Substitutions in an antibody Fv against a bacterial DUF4288 protein

The target, a bacterial DUF4288 domain-containing protein or one domain of it: MTFYVAVIVYEFSSNAPQYQPLYREDFVLIKAFSEEDAQMKALQKAKLEETFYNNEKGEKINIILKKVVDVQPILSENFENGTDIYTRHFYNYQAYNSFELLSSEEI

The starting Fv: VH: DVKLQESGGGLVQPGGSLKLSCAASGFALRKSSMSWVRQTPEKRLEWVAYISRKGNQIYYPDTVKGRFTISRDNAKNTLYLQMNSLKEDTAMYYCAREVFYSLDEDERDVWGAGTTVTVSS VL: DIQMTQSPSSLSASLGGKVTITCKASQDIEGFVAWYQHKPGKGPRLLIHYASNLEPGIPSRFSGSGSGRDYSFSISNLEPEDIATYYCLQTYDVYTFGGGTKLEIK

The two are predicted to dock like this:
């Protein structure tokens, strides 16, 4: 077996009238036989982590699994300074920049 | 109506060879990762082989590595276990699609009823 | 390899009663435990995955719990069809089974 990185997105939501949904992206190590085995284990873990809590305003916040976005083997199990853990290639830097956005003013 | 049926078990001498088959029905074998698991005469369960959905990841425990080969024929929808240099390998052999959790309700854990291999002189 | 120490090796209990089976892992396995039922002449049947989650179609009288290295499996309201051997399985690493527990109804 080898280690995989699973990228898991959860949604935080509420029936409270003014609550804007929030999302959390987790990068999770999973030891598995294969990508499909790692994805199965990621789903098992994600379903266990579904929960709820009450925030500071007394609103009930549900945390639910949104998606297992990616599963890839890690590049190295020898963790030294500068070790790569997870790599993903993508197109359309403008879409990426909008997601990770600092102001277009380039602050 | 998903089923797995093992065959090819029997009596074999030490050092001999045997090839087990597992016929799958109700699902496409090419879309699944598969395992072979054996139950010893002492009623212990032991995992003995794994093949990934794409067939590019194959694993064996040290007890059978180099002697056992898992393979499949997608056209026949059949999984195989080639067992060579048999020794302390007497057991009931099961093929399994081990699915502990899936978002697809049709993807469920399924095992065959097993086939017996006896290694004796 | 991760060892799963399953206890007890056999049980005898009355119809309608409750039994508990335990498995202790040789290391933290983070809840990656499944429980199987095995009857002679049939393949093993998955009952519970990830320590506590019932497989679809499994009666709620079956339950599982635990964390870390220590896991438990219980059957309440025992019925005659529950006569079987039960196994835990860790799926955290290369799969290893507990030694099994043979359940008899007296």
């Amino acid at each position: 077996m080898t280690f995989y990185v699973a990228v898991i997105v959860y949604e935080f939501s509420s029936n409270a009238p003014q609550y804007q949904p929030l999302y959390r992206e987790d990068f999770v190590l999973i030891k598995a036989f294969s990508e499909e085995d790692a994805q199965m284990k990621a789903l098992q873990k994600a379903k266990l982590e579904e929960t709820f809590y009450n925030n500071e305003k007394g609103e009930k916040i549900n945390i639910i699994l949104k998606k297992v976005v990616d599963v890839q083997p890690i590049l190295s199990e020898n963790f030294e300074n500068g070790t790569d853990i997870y790599t993903r290639h993508f197109y359309n830097y403008q879409a990426y920049n909008s997601f990770e956005l600092l102001s277009s003013e380039e602050i | 109506d998903v089923k797995l049926q093992e065959s090819g078990g029997g009596l074999v001498q030490p050092g001999g060879s045997l090839k087990l088959s597992c016929a799958a029905s109700g699902f496409a074998l090419r879309k699944s990762s598969m395992s072979w698991v054996r139950q010893t005469p002492e009623k212990r369960l032991e995992w003995v082989a794994y093949i990934s959905r794409k067939g590019n990841q194959i694993y064996y425990p040290d007890t059978v590595k180099g002697r056992f080969t898992i393979s499949r024929d997608n056209a026949k929808n059949t999984l195989y276990l080639q067992m060579n240099s048999l020794k302390e390998d007497t057991a009931m052999y099961y093929c399994a699609r081990e699915v502990f959790y899936s978002l697809d309700e049709d993807e469920r854990d399924v095992w065959g009823a097993g086939t017996t291999v006896t290694v004796s002189s | 390899d991760i060892q799963m120490t399953q206890s007890p090796s056999s049980l005898s209990a009355s119809l309608g009663g409750k039994v508990t089976i335990t498995c202790k892992a040789s290391q933290d396995i983070e809840g990656f435990v499944a429980w199987y039922q095995h009857k002679p002449g049939k393949g093993p049947r998955l009952l519970i995955h990830y320590a506590s989650n019932l497989e679809p179609g499994i009666p709620s009288r079956f339950s599982g719990s635990g964390s870390g290295r220590d896991y438990s499996f219980s059957i309440s309201n025992l019925e005659p069809e529950d006569i079987a051997t039960y196994y835990c399985l860790q799926t955290y690493d290369v799969y290893t089974f507990g030694g099994g527990t043979k359940l008899e109804i007296k």

Heavy- and light-chain residues carry the prefixes H: and L:, numbered sequentially along each chain, while target residues have no prefix. All structures and binding effects here are computed from models of the interface, not measured.

The site centers on a helix running from E35 to L48, together with the loop residues M1, F33 and S34 and the strand residue Y4. The helix begins with the acidic E35, E36 and D37, exposes the hydrophobic M40 and L43, and also carries K41, Q44 and K47. In the starting model, CDR-H2 covers F33 through E36, CDR-H3 lies along the helix, and the light chain reaches M1, K31, F33 and the helix from D37 to L48. Each trial modifies the incumbent, the best design so far, and is compared with it.

Trial 1. The H:S33K and L:Y95M variant is predicted to bind about as strongly as the incumbent. In CDR-H1, lysine rests against E36 as serine did. In CDR-L3, methionine gives up the tyrosine's packing on F33 and its hydrogen bond to D37. Other contacts shift, including a new salt bridge from H:R53 to E36, so gains may offset losses. The starting design stays.

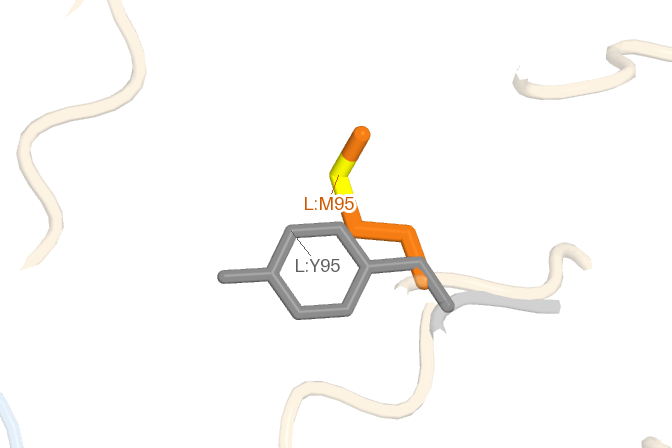
L:Y95M, with no target residue near enough to draw; close-ups show old side chains in gray, new ones in orange and target residues in blue. Only one of the repeated predictions is pictured each time, with dashes for its possible hydrogen bonds; the text follows the consensus of the predictions, so the two can differ.

Trial 2. In the H:Y59V variant, the modelled bond with the target is about as strong as in the incumbent. This CDR-H2 tyrosine touches M1 and F33 and hydrogen-bonds to the F33 backbone. Valine keeps only the packing on F33, and H:Q57 loses its hydrogen bond to Y4. A small hydrophobic group appears sufficient, but the substitution is not kept.

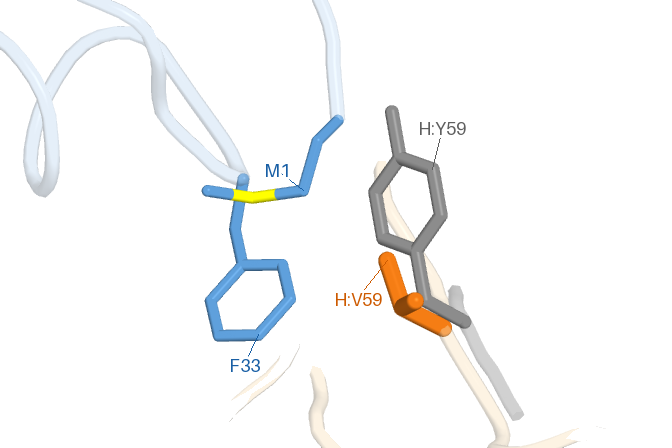
H:Y59V beside target M1 and F33.

Trial 3. For this binder, H:Y50W with H:E98W is predicted to be binding-neutral. In CDR-H2, tryptophan covers F33 and S34 as tyrosine did, without the hydroxyl's hydrogen bond to S34. Position H:98 in CDR-H3 only grazes M40 with either side chain. The extra bulk seems to be accommodated without benefit, and neither substitution is adopted.

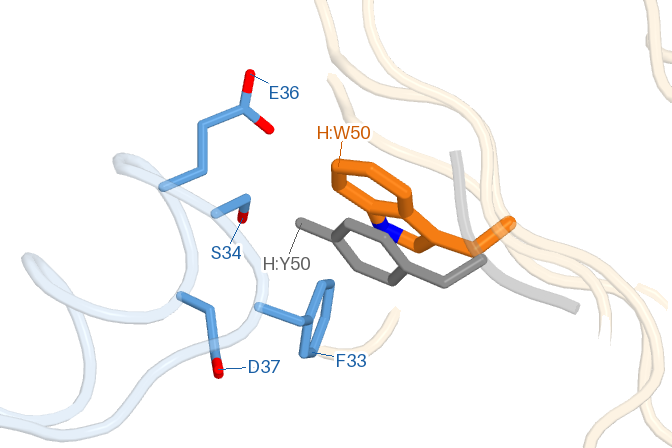
H:Y50W near target F33, S34, E36 and D37.

Trial 4. The H:L103H variant's computed affinity appears about the same as the incumbent's. Leucine and histidine at this CDR-H3 position both lean on L43, which suggests that the contact does not need a purely hydrophobic partner. Leucine stays.

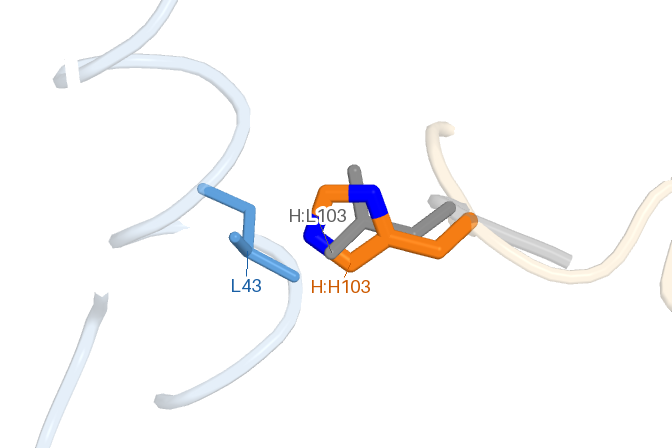
H:L103H beside target L43.

Trial 5. The variant with H:Y50W and L:Y50W is predicted to bind far less strongly than the incumbent. The heavy-chain tyrosine had covered F33 and S34, and the CDR-L2 tyrosine Q44, K45 and L48. The variant cannot be placed reliably on the target, so its contacts are unknown. Because H:Y50W was tolerated in trial 3, suspicion falls on the larger ring at L:50 or on the combination. Both tyrosines remain.

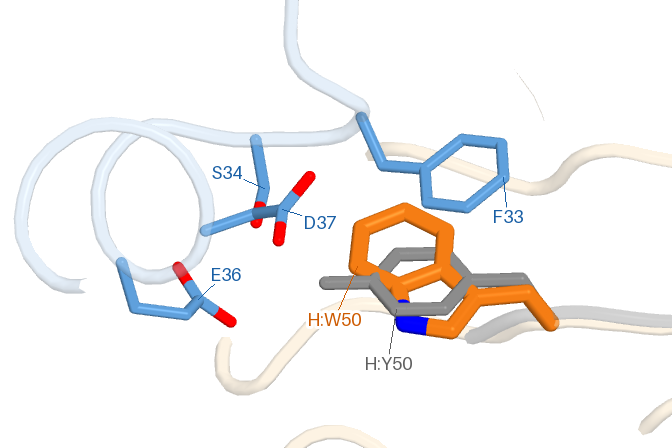
H:Y50W laid onto the earlier design's pose, near target F33, S34, E36 and D37.

Trial 6. In the H:S52T variant, the predicted bond with the target is weaker than in the incumbent. The CDR-H2 serine only brushes S34 and E36, whereas threonine presses against E36. The added contact does not explain the loss, though the extra methyl group may crowd this polar spot. Serine is retained.

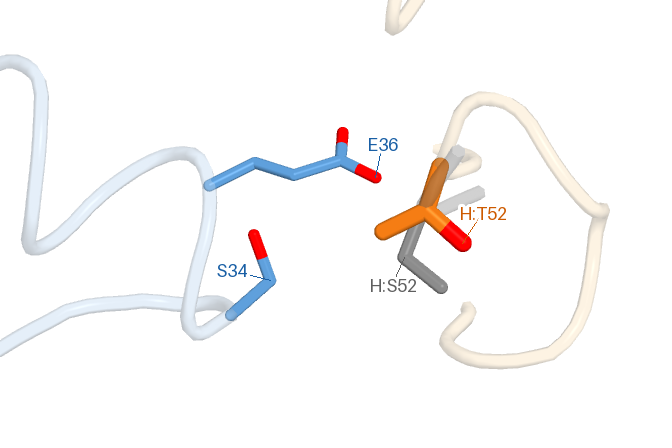
H:S52T beside target S34 and E36.

Trial 7. Together, H:Y50H and H:Q57M leave predicted binding about unchanged. Histidine loses steady contact with F33 and S34. Methionine, also in CDR-H2, still touches S34 but cannot reproduce the glutamine's hydrogen bonds to Y4 and the F33 backbone. The contacts do not explain why these losses cost so little, and the incumbent stays.

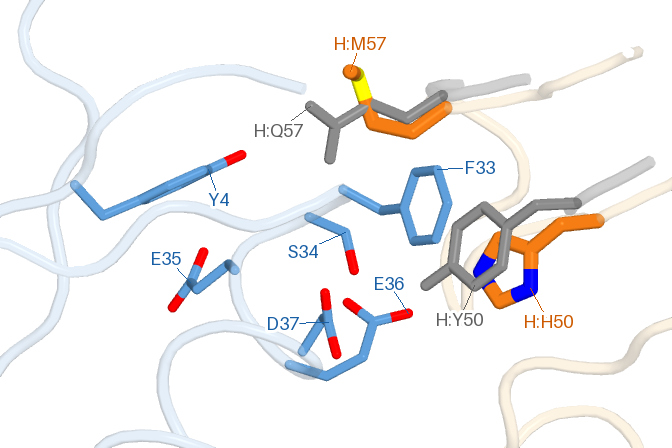
H:Q57M and H:Y50H near target Y4 and F33 through D37.

Trial 8. With H:Q57S and L:E30S, the modelled affinity seems to match the incumbent's. Serine at H:57 keeps the hydrogen bond to the F33 backbone but no longer engages Y4 or S34. Position L:30 in CDR-L1 has no lasting target contact before or after. A short, neutral side chain appears acceptable at H:57 in this pairing, which is not kept.

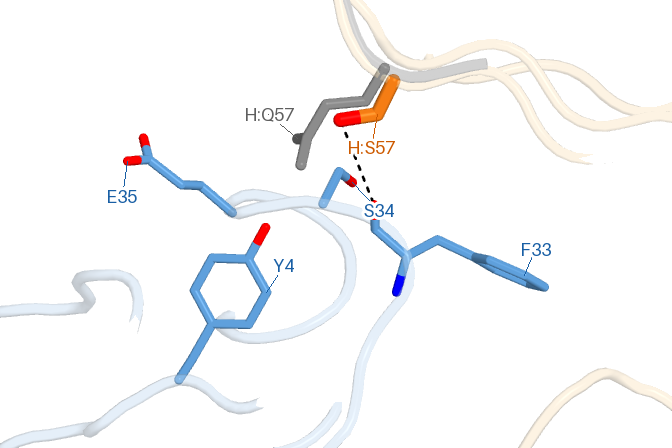
H:Q57S near target Y4, F33, S34 and E35.

Trial 9. The L:Y92D variant is predicted to bind more strongly than the incumbent. The CDR-L3 tyrosine only skims K31 and K41, while the aspartate hydrogen-bonds to K41 through its own backbone. Across the interface, H:R53 and H:K54 gain salt bridges to E36 and E35, respectively, and H:Q57 bonds to the E35 backbone. Contacts from H:W47 to F33, L:H49 to Q44 and L:Y50 to K45 are lost. A small acidic residue plausibly suits the nearby lysines and lets the Fv settle differently. This variant becomes the incumbent.

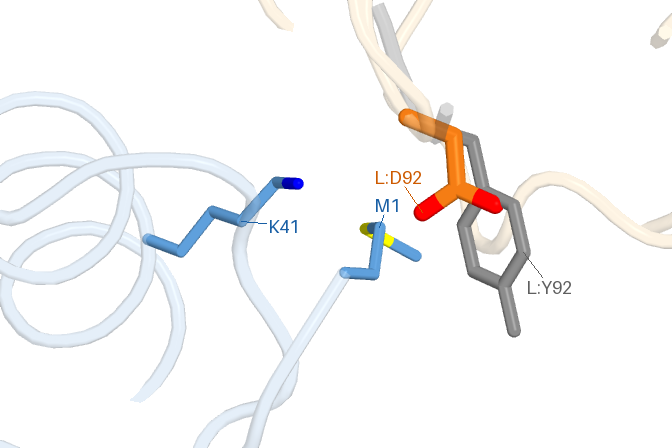
L:Y92D near target M1 and K41, with the old binder laid onto the new pose.

Trial 10. In the L:V94H variant, the computed bond with the target is about as strong as in the incumbent. This CDR-L3 valine now lies against F33, and histidine does likewise. L:H49 regains its hydrogen bond to Q44 and L:Y50 its contact with K45, without evident benefit. The position seems to accept a larger, more polar group, but valine stays.

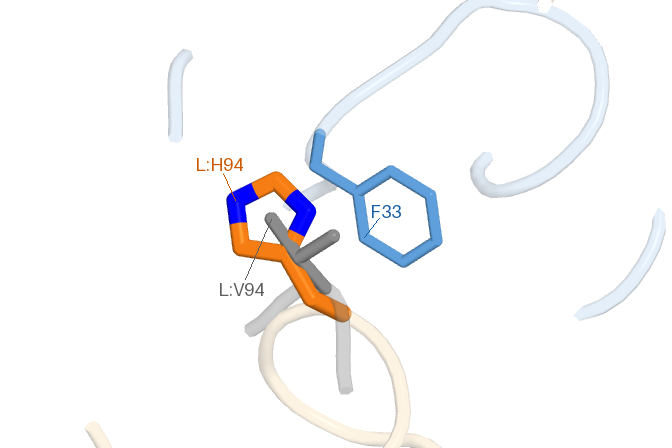
L:V94H beside target F33.

Trial 11. For this binder, H:R30S with H:Y101V is predicted to help binding. Position H:30 in CDR-H1 makes no steady contact either way. The CDR-H3 tyrosine, which lay on L43, Q44 and K47 in the starting model, only grazes M40 and L43 in the incumbent. Valine restores the packing on L43, Q44 and K47. A compact hydrophobic group may fit the helix better in this pose, although neither substitution is tested alone. Both join L:Y92D in the new incumbent.

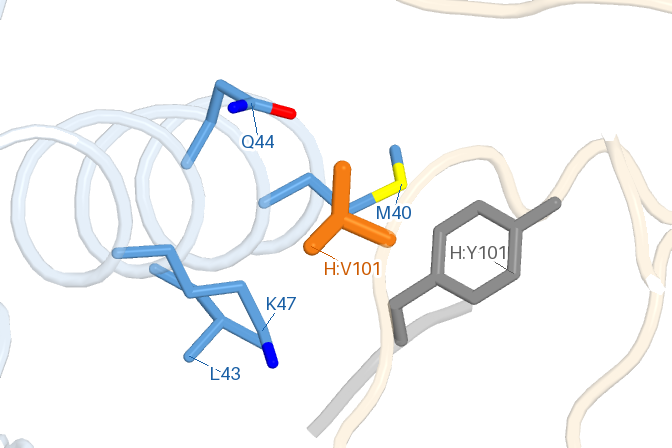
H:Y101V near target M40, L43, Q44 and K47.

Trial 12. With H:E98N and L:V94E, the predicted affinity appears far lower than the incumbent's. Asparagine loses the glutamate's faint contact with M40, and the new glutamate at L:94 still lies against F33. The Fv shifts, breaking the salt bridge from H:R53 to E36 and the packing of H:V101 on L43 and Q44. A charge beside F33 may be unfavorable, but this pair cannot apportion the loss. It is discarded.

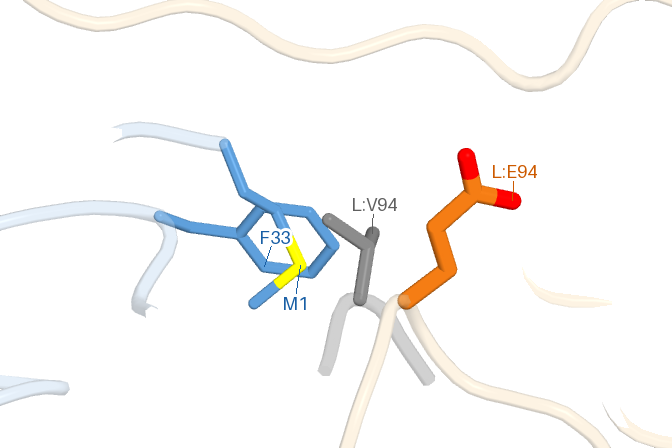
L:V94E near target M1 and F33, with the old binder laid onto the new pose.

Trial 13. The H:Q57D and L:V94E variant is predicted to bind less strongly than the incumbent. Aspartate keeps contact with S34 but loses the glutamine's hydrogen bonds to Y4 and the E35 backbone, while L:E94 again rests on F33. The salt bridges to E35 and E36 also disappear. Added negative charge may be unwelcome near the acidic start of the helix, and neither substitution is kept.

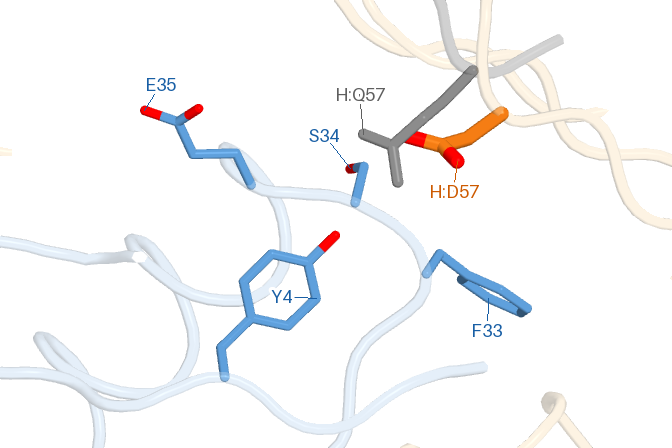
H:Q57D near target Y4, F33, S34 and E35.

Trial 14. With H:Q57D alone, the modelled bond with the target is far weaker than in the incumbent. Again only the S34 contact survives at this position. Methionine and serine also gave up the Y4 hydrogen bond, yet were tolerated in pairs on the starting design, so repulsion from E35, E36 and D37 is the likelier cause. The contacts do not explain why the pair in trial 13 fared less badly. Glutamine stays.

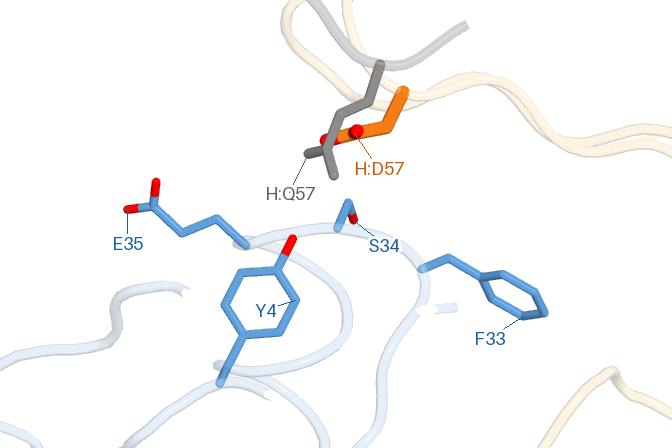
H:Q57D as a single substitution, near target Y4, F33, S34 and E35.

Trial 15. Combining H:Q57D with H:E107L is predicted to hinder binding greatly. Position H:107 in CDR-H3 has no steady target contact as glutamate or leucine. Aspartate again loses the hydrogen bonds at H:57, and the salt bridges to E35 and E36 break, though L:D93 gains one with K31. Removing an acid away from the interface apparently does not compensate for adding one within it. The incumbent stands.

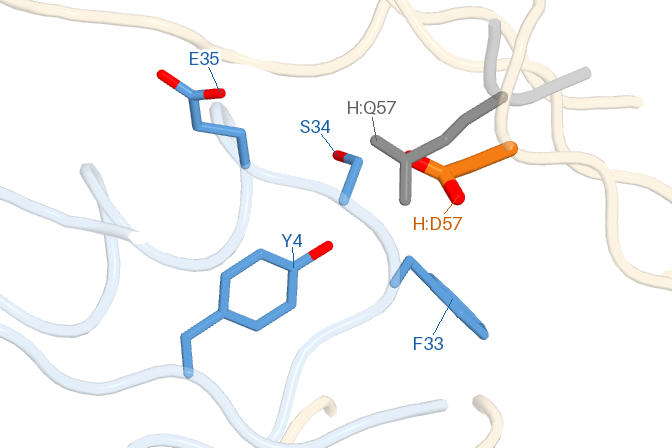
H:Q57D from the variant with H:E107L, near target Y4, F33, S34 and E35.

Trial 16. With H:V99L and H:F100W, the computed affinity seems far lower than the incumbent's. Leucine loses the valine's light touch on M40, while tryptophan packs on M40 as phenylalanine did. Next door, H:V101 loses Q44 and K47, and a new salt bridge from L:D92 to K41 does not make up the difference. The added bulk may displace CDR-H3, though either substitution could be responsible. Neither is kept.

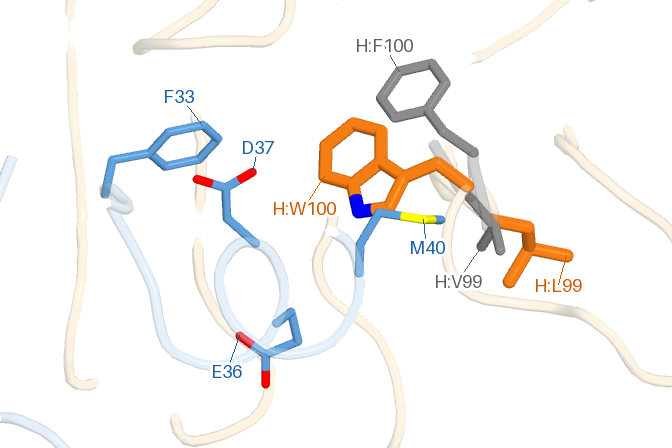
H:F100W and H:V99L near target F33, E36, D37 and M40.

Trial 17. The variant with L:V94E alone is predicted to bind less strongly than the incumbent. Glutamate preserves the F33 contact, but CDR-H2 loses its salt bridges to E35 and E36 and its hydrogen bond to the E35 backbone. Since histidine was tolerated here, negative charge is a likelier cause than size. Valine remains.

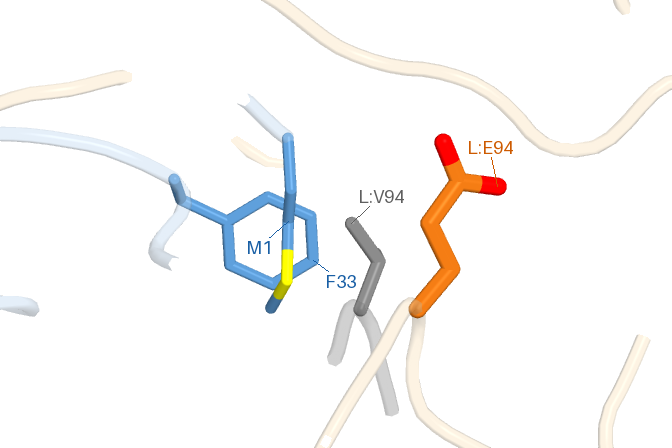
L:V94E as a single substitution near target M1 and F33, with the old binder laid onto the new pose.

The best design overall comes from trial 11 and carries L:Y92D, H:R30S and H:Y101V. It is predicted to bind far more strongly than the starting Fv, with moderate confidence in the modelled interface.

The final Fv: VH: DVKLQESGGGLVQPGGSLKLSCAASGFALSKSSMSWVRQTPEKRLEWVAYISRKGNQIYYPDTVKGRFTISRDNAKNTLYLQMNSLKEDTAMYYCAREVFVSLDEDERDVWGAGTTVTVSS VL: DIQMTQSPSSLSASLGGKVTITCKASQDIEGFVAWYQHKPGKGPRLLIHYASNLEPGIPSRFSGSGSGRDYSFSISNLEPEDIATYYCLQTDDVYTFGGGTKLEIK

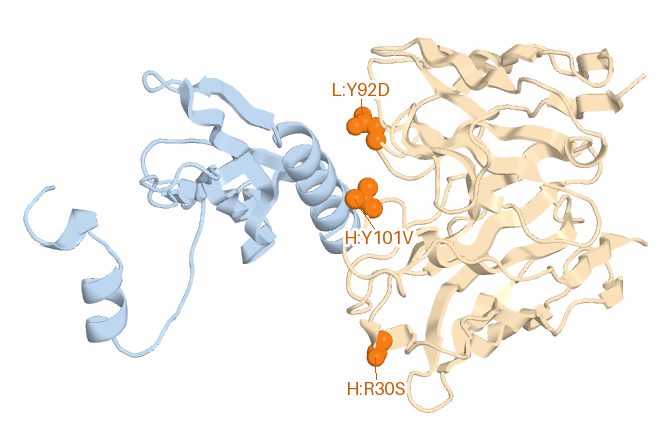
The final complex, with the target in pale blue, the binder in pale orange and side chains that differ from the start as orange spheres.

Against this target, the predictions favor a binder that matches the changing chemistry along the helix. At the acidic end, basic H:R53 and H:K54 pair with E36 and E35, a small serine suits H:52, and an uncharged residue at H:57 sits by Y4 and S34. Around F33, the aromatic and hydrophobic H:Y50, H:Y59, L:V94 and L:Y95 provide cover, with some latitude in side chain. Farther along, H:F100 rests on M40, a compact H:V101 meets L43, Q44 and K47, and L:Y50 covers Q44 and L48. Near K41, the predictions prefer aspartate to tyrosine at L:92.

They argue against acidic side chains at H:57 and L:94, threonine at H:52, enlarging H:99 and H:100 together, and placing tryptophan at both H:50 and L:50. Charge appears to help or hurt according to where it sits, and an extra contact does not by itself improve predicted binding.